# Designing a minibinder against a molybdopterin synthase sulfur carrier subunit

The target is the molybdopterin synthase sulfur carrier subunit from Verrucomicrobiae.

Target sequence: MPVIIRIPSSLRNLADARDNFLTEASTVGEALDCLLKDCPDLKPHLEDERGNLPPFINVFLNEEDIRFLDGKASQCQQGDEISIVAAIAGG

Starting binder: PPPTVELTLYVNEEGERVIKLVIRAGGVEHSAIFVSDGLSLKMIRTHLINPFDHLIENARKKGVPEKDLEELRRIFKKELEEFMKFLEALSQ

Here is the predicted structure of the unmutated complex.
């Protein structure tokens, strides 16, 4: 069973209207890289100029914010869910 | 006017539940909006902290004094707890 990336609805149009992207990966960073390779239009929304997560993006591994784990180096296993949550800023 | 923090839940045109966070201080207003469908209460709480921290930094860059930023943090802590109780009650 692959690793599952849940795509936020605000970015779904850039992922061929998919809610989920399935991939084989051993880390969160590897899984996200696979997603960005498949859907390159997502890149400016999920990476800043330094390759870090932009300010209003959270990434969760099975409901845990990866900032409280090992970030993109966090280990993942088959059947794990990586959830991308995106806010739109105003003001 | 005194600093304020507002958390609201509404349904958008696509039928999705949306959470909006607004901060106001010293004539500055910043907001963040995200779709909450499919997120657990734990994920919603954690996600709200991150946008709030970024809104505070944006307000600091606009010249909002640290005194008001600290008041916003105090208000946010209280409003977040009340909002999470509201969300919990909606789930039953």
């Amino acid at each position: 069973m692959p690793v599952i990336i849940r795509i936020p609805s605000s970015l779904r149009n850039l992922a061929d209207a998919r809610d989920n992207f399935l991939t084989e990966a051993s880390t969160v960073g590897e899984a996200l890289d696979c997603l960005l390779k498949d859907c390159p239009d997502l890149k400016p929304h999920l990476e800043d100029e330094r390759g870090n997560l932009p300010p209003f993006i959270n990434v969760f591994l099975n409901e845990e914010d990866i900032r409280f784990l090992d970030g993109k180096a966090s280990q993942c296993q088959q059947g794990d869910e990586i959830s991308i949550v995106a806010a739109i800023a105003g003001g | 006017p005194p600093p304020t923090v507002e958390l609201t839940l509404y349904v958008n045109e696509e039928g999705e539940r949306v959470i909006k966070l607004v901060i106001r201080a010293g004539g500055v207003e910043h907001s963040a909006i995200f779709v909450s469908d499919g997120l657990s209460l734990k994920m919603i709480r954690t996600h709200l902290i991150n946008p709030f921290d970024h809104l505070i930094e944006n307000a600091r860059k606009k010249g909002v004094p640290e005194k008001d930023l600290e008041e916003l943090r105090r208000i946010f802590k209280k409003e977040l707890e009340e909002f999470m109780k509201f969300l919990e009650a909606l789930s039953q």

Every structure and binding outcome here is computed rather than measured.

## The binder's helix

Trial 1. Does H47F make the binder less sticky toward the target?

Result: No, it is predicted to be stickier, and becomes the template, the design to beat. On the binder's helix, His47 hydrogen-bonds to target Asn58 and touches Val85. Phenylalanine gives up that bond but also reaches target Phe60 and Ala87, suggesting that nonpolar coverage matters more here.

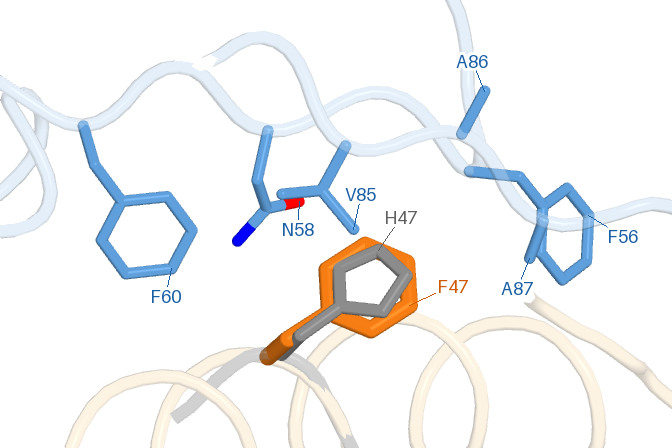
H47F near target Asn58, Phe60, Val85 and Ala87, with the old side chain gray, the new orange and target residues blue. Dashes in these pictures mark polar contacts in a single prediction; a bond that most other predictions lack is treated as absent in the text.

Trial 2. Does binding rise after F47W?

Result: No, predicted binding falls sharply. Tryptophan touches the same target residues and contacts appear elsewhere, so the contacts do not explain the loss. The larger ring may fit poorly.

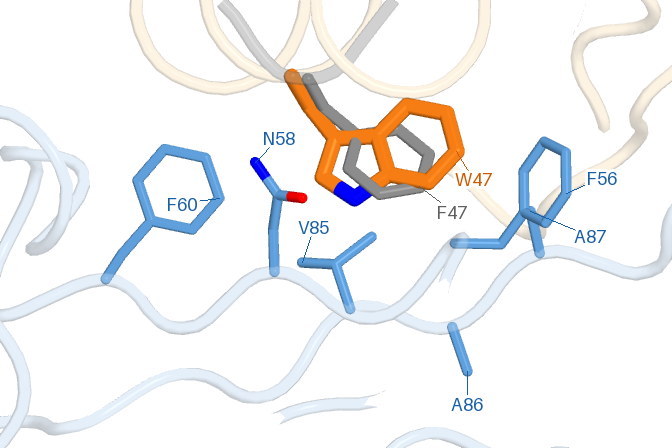
F47W beside target Asn58, Phe60, Val85 and Ala87.

Trial 3. What is the effect of L55F on binding?

Result: Strongly negative, as modelled. Leu55, further along the helix, rests against target Phe56, whereas phenylalanine finds no lasting contact. Binder Ala32, Phe34 and Phe47 also lose contacts, suggesting that the ring disturbs the surrounding fit.

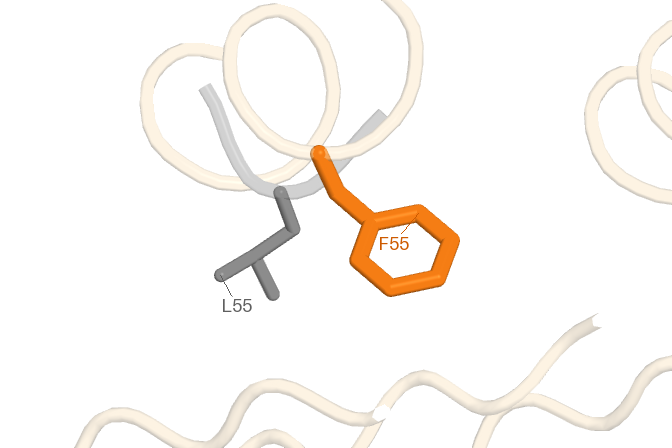
L55F, with the old binder laid onto the new pose and no target residue near enough to draw.

## Strands, loop and helix face

Trial 4. Do E16Y and I33A render the binder less effective?

Result: Yes, it is predicted to bind less well. On the binder's second strand, Tyr16 replaces glutamate's hydrogen bond to target Ser9 with packing, and bonds to Arg12. On the third strand, Ala33 keeps the backbone bond to target Ile88. Neither mutation can be singled out.

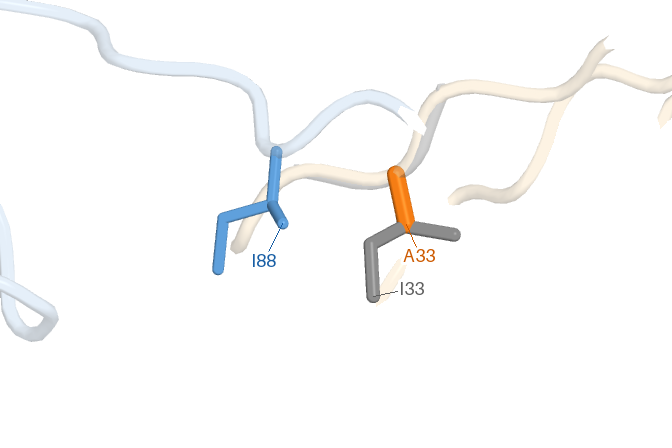
I33A beside target Ile88.

Trial 5. With L39V and N50D, is the binder less sticky?

Result: Yes, less sticky by prediction. Val39, in a loop, still touches target Val85. Asp50, on the helix, keeps the hydrogen bond to target Asn58 and gains a salt bridge to Arg67, but stops packing against Asn58. Binder Ala32 and Leu55 also leave target Phe56, and the lost packing may outweigh the new charge pair.

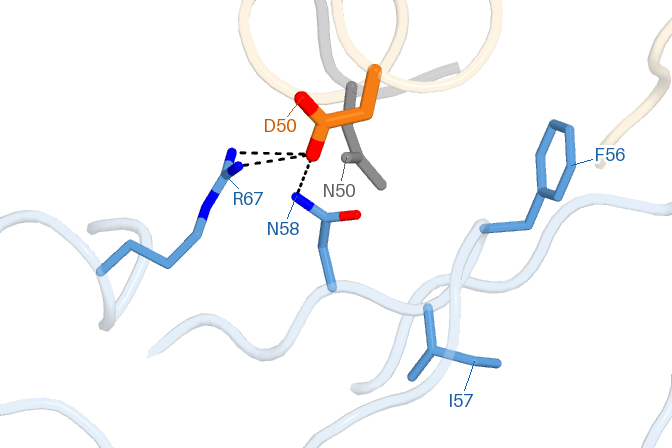
N50D near target Asn58 and Arg67.

Trial 6. Does binding rise after L55V?

Result: No, computed binding drops steeply. Valine loses leucine's hold on target Phe56, as does binder Ala32. A shorter side chain, branched close to the backbone, probably cannot fill the same space.

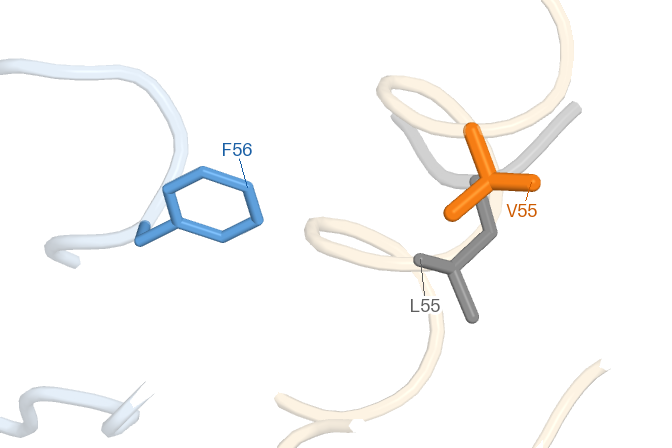
L55V beside target Phe56.

Trial 7. What effect do F34I and F47Y have?

Result: A large negative one, in the prediction. Ile34, on the third strand, still touches target Ala87. Tyr47 keeps its packing and adds hydrogen bonds to the backbone of target Phe56 and Ala87, yet binder Ala32 and Leu55 lose Phe56. Accommodating the hydroxyl may shift the interface, though either mutation could be responsible.

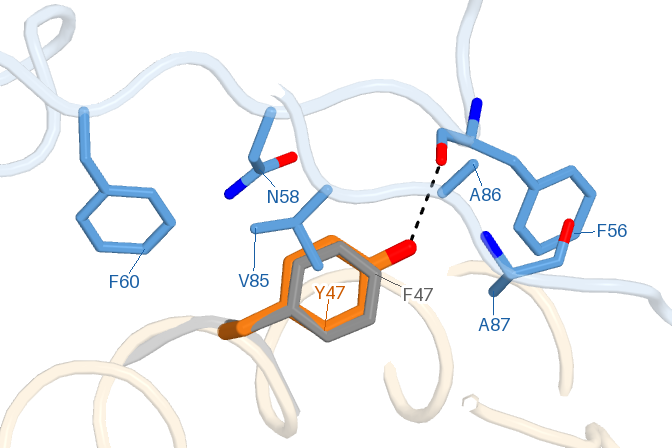
F47Y among target Phe56, Asn58, Phe60, Val85 and Ala87.

Trial 8. Does S40L render the binder less effective?

Result: Yes, far less effective as modelled. The loop's Ser40 only grazes target Glu63, while leucine presses against it. A greasy group beside a carboxylate may be costly, but the contacts alone do not explain so large a drop.

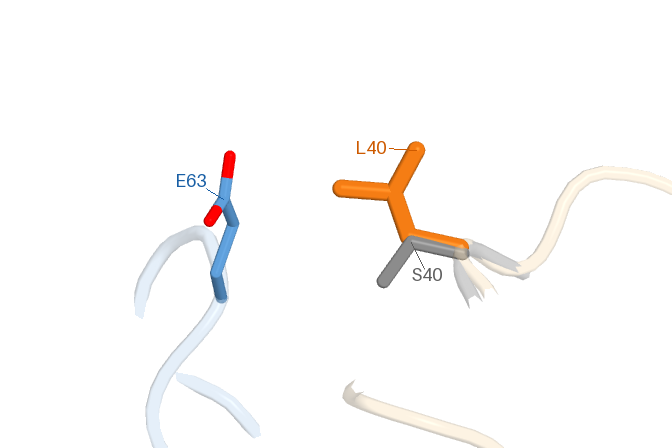
S40L beside target Glu63.

Trial 9. Do E16A and F34R make the binder less sticky?

Result: Yes, it is predicted to be much less sticky. The variant has no reliable docked position, so its contacts are unknown. Alanine cannot make Glu16's side-chain bond to target Ser9, and arginine brings charge where Phe34 met nonpolar target Ala87. Either could hurt.

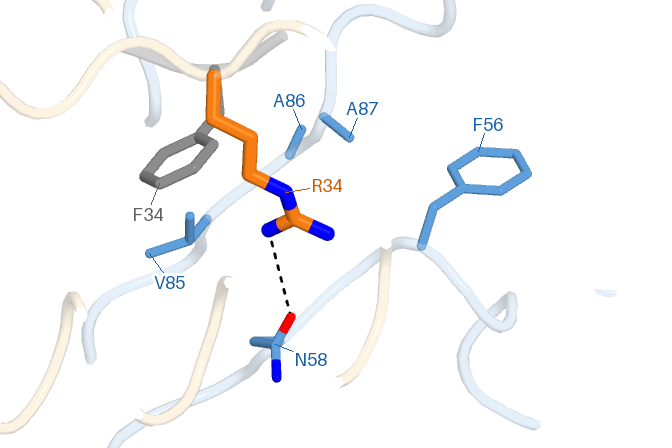
F34R with target Phe56, Val85 and Ala87.

Trial 10. Does binding rise after L55I?

Result: No, predicted binding falls. Isoleucine matches leucine in size but fails to hold target Phe56, and binder Phe47's new contacts with Phe56 and Ala86 do not compensate. Shape evidently matters as well as hydrophobicity.

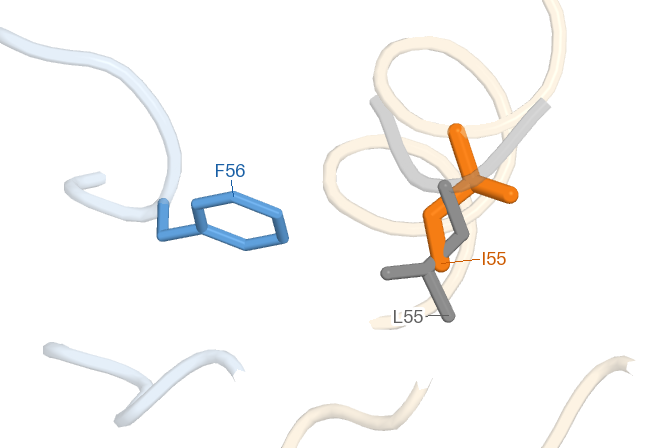
L55I beside target Phe56.

Trial 11. What is the effect of L39R with M43D?

Result: Strongly negative in the model, with no trustworthy placement on the target. In the template, Leu39 covers target Val85, and the helix's Met43 lies against target Phe60 and Glu63. Charging both plausibly spoils this packing, and aspartate may also repel Glu63.

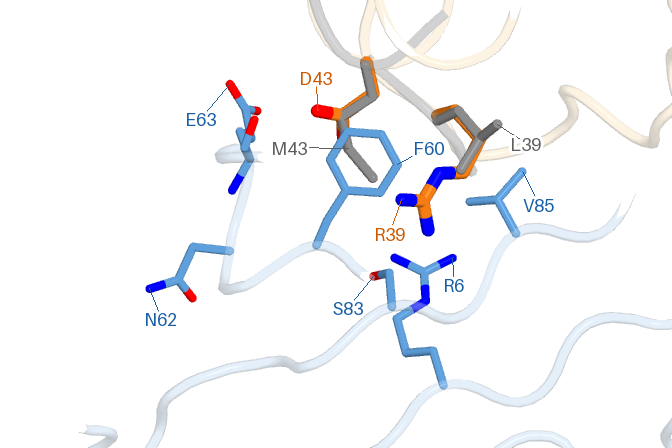
M43D and L39R laid onto the template's pose, near target Phe60, Glu63 and Val85.

## The third strand and the neighboring helix

Trial 12. Do I33F and F47L render the binder less effective?

Result: Yes, weaker binding is predicted. Phe33 adds packing to its backbone bond with target Ile88, but Leu47 falls short of target Ala87, and binder Ala32 and Pro51 lose target Phe56. Binder Asn50 gains hydrogen bonds, which apparently cannot offset the thinner packing.

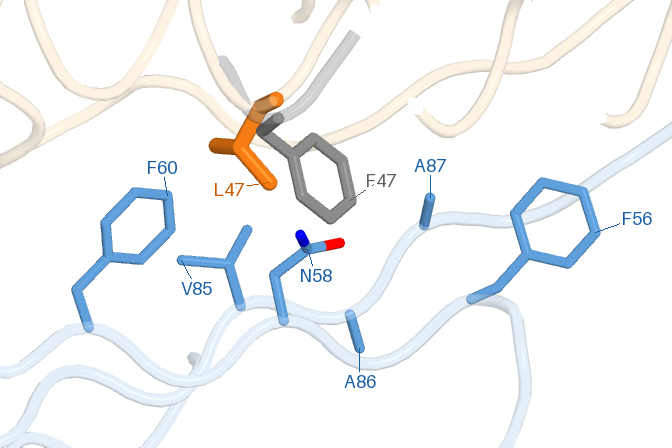
F47L near target Asn58, Phe60, Val85 and Ala87.

Trial 13. With H30L and I33R, does the binder become less sticky?

Result: No, it is predicted to be stickier, and both mutations enter the template. On the third strand, His30 only brushes target Gly90 and Gly91, whereas leucine settles against Gly91. Arg33 keeps the backbone bond to target Ile88 and adds packing there, while binder Phe47 reaches target Ala86. Closer contact along the target's terminal strand may explain the pair's gain.

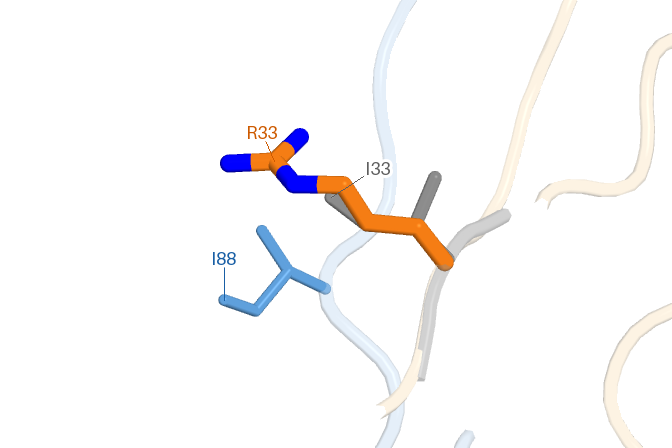
I33R beside target Ile88.

Trial 14. Does binding rise after F47H?

Result: No, computed binding falls. Histidine recovers its hydrogen bond to target Asn58 but gives up Phe56, Phe60, Ala86 and Ala87. This reversal supports the first trial's lesson that broad packing is worth more here than that bond.

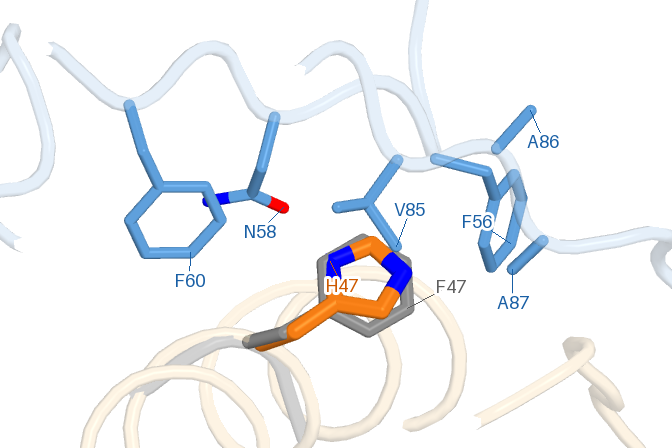
F47H among target Phe56, Asn58, Phe60, Val85, Ala86 and Ala87.

Trial 15. What effect do R33I and L55A have?

Result: Negative, by prediction. Ile33 preserves both the backbone bond and the packing with target Ile88. Ala55 cannot reach target Phe56, and binder Ala32 loses it too. Given the other substitutions at 55, alanine is the likelier cause, though it is not tested alone.

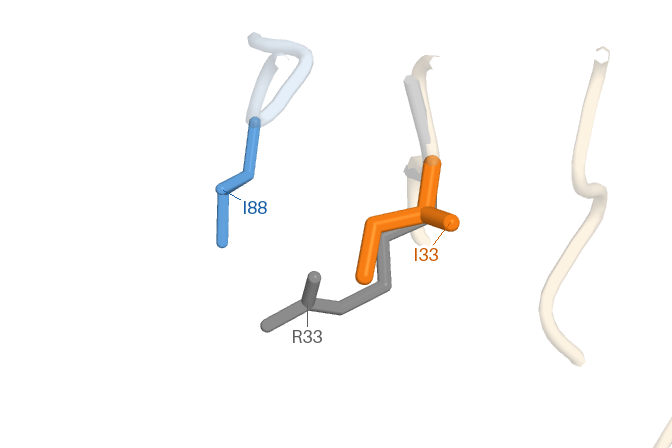
R33I beside target Ile88.

Trial 16. Does N50A render the binder less effective?

Result: Yes, it is expected to be far less effective. Asn50 both hydrogen-bonds to and packs against target Asn58, while alanine hardly reaches Asn58 or Arg67. This polar spot appears to need a partner with both reach and hydrogen-bonding ability.

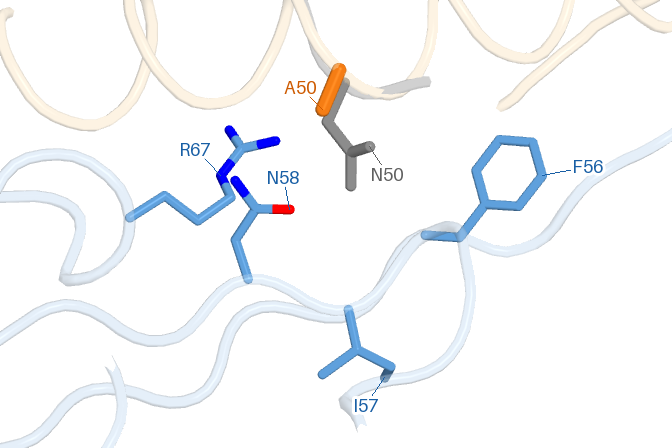
N50A near target Asn58 and Arg67.

Trial 17. Do R33T and P51N make the binder less sticky?

Result: No, it is predicted to be much stickier, and both mutations are kept. Thr33 retains only the backbone bond to target Ile88, and Asn51 touches target Phe56 as proline did. Binder Asn50 regains a hydrogen bond to target Arg67 and Ser40 meets target Glu63, although Phe47 loses target Phe60. Threonine suits strands and removing proline may relax the helix, but their contributions cannot be separated.

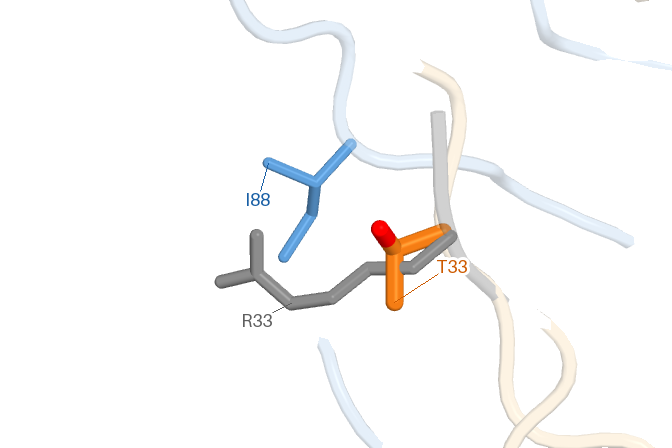
R33T beside target Ile88.

## What this target wants

The best design comes from trial 17. It carries H30L, I33T, H47F and P51N, and is predicted to bind far better than the start.

Final binder: PPPTVELTLYVNEEGERVIKLVIRAGGVELSATFVSDGLSLKMIRTFLINNFDHLIENARKKGVPEKDLEELRRIFKKELEEFMKFLEALSQ

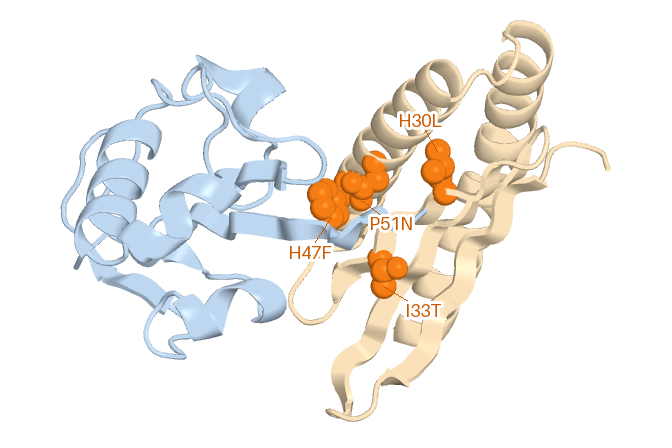
The final complex, with the target pale blue, the binder pale orange and side chains that differ from the start as orange spheres.

The predictions favor phenylalanine at binder position 47, spread across target Phe56, Asn58 and Val85 through Ala87. Histidine and tryptophan do worse, as do paired mutations involving tyrosine or leucine. At 55 they favor leucine against target Phe56, which binder Ala32, Asn51 and His54 also surround. At 50 they favor asparagine, bonding to target Asn58 and Arg67.

Along the third strand, binder positions 31 and 33 pair through their backbones with target Gly90 and Ile88. That pairing survives varied side chains at 33. Thr33, Leu30 and Asn51 belong to the favored design, though each arrives with a second mutation.

The predictions also favor keeping binder Phe34, Leu39 and Met43 nonpolar and Ser40 small. Avoid charges on the nonpolar contacts, and avoid trading packing around target Phe56 for extra hydrogen bonds or a salt bridge.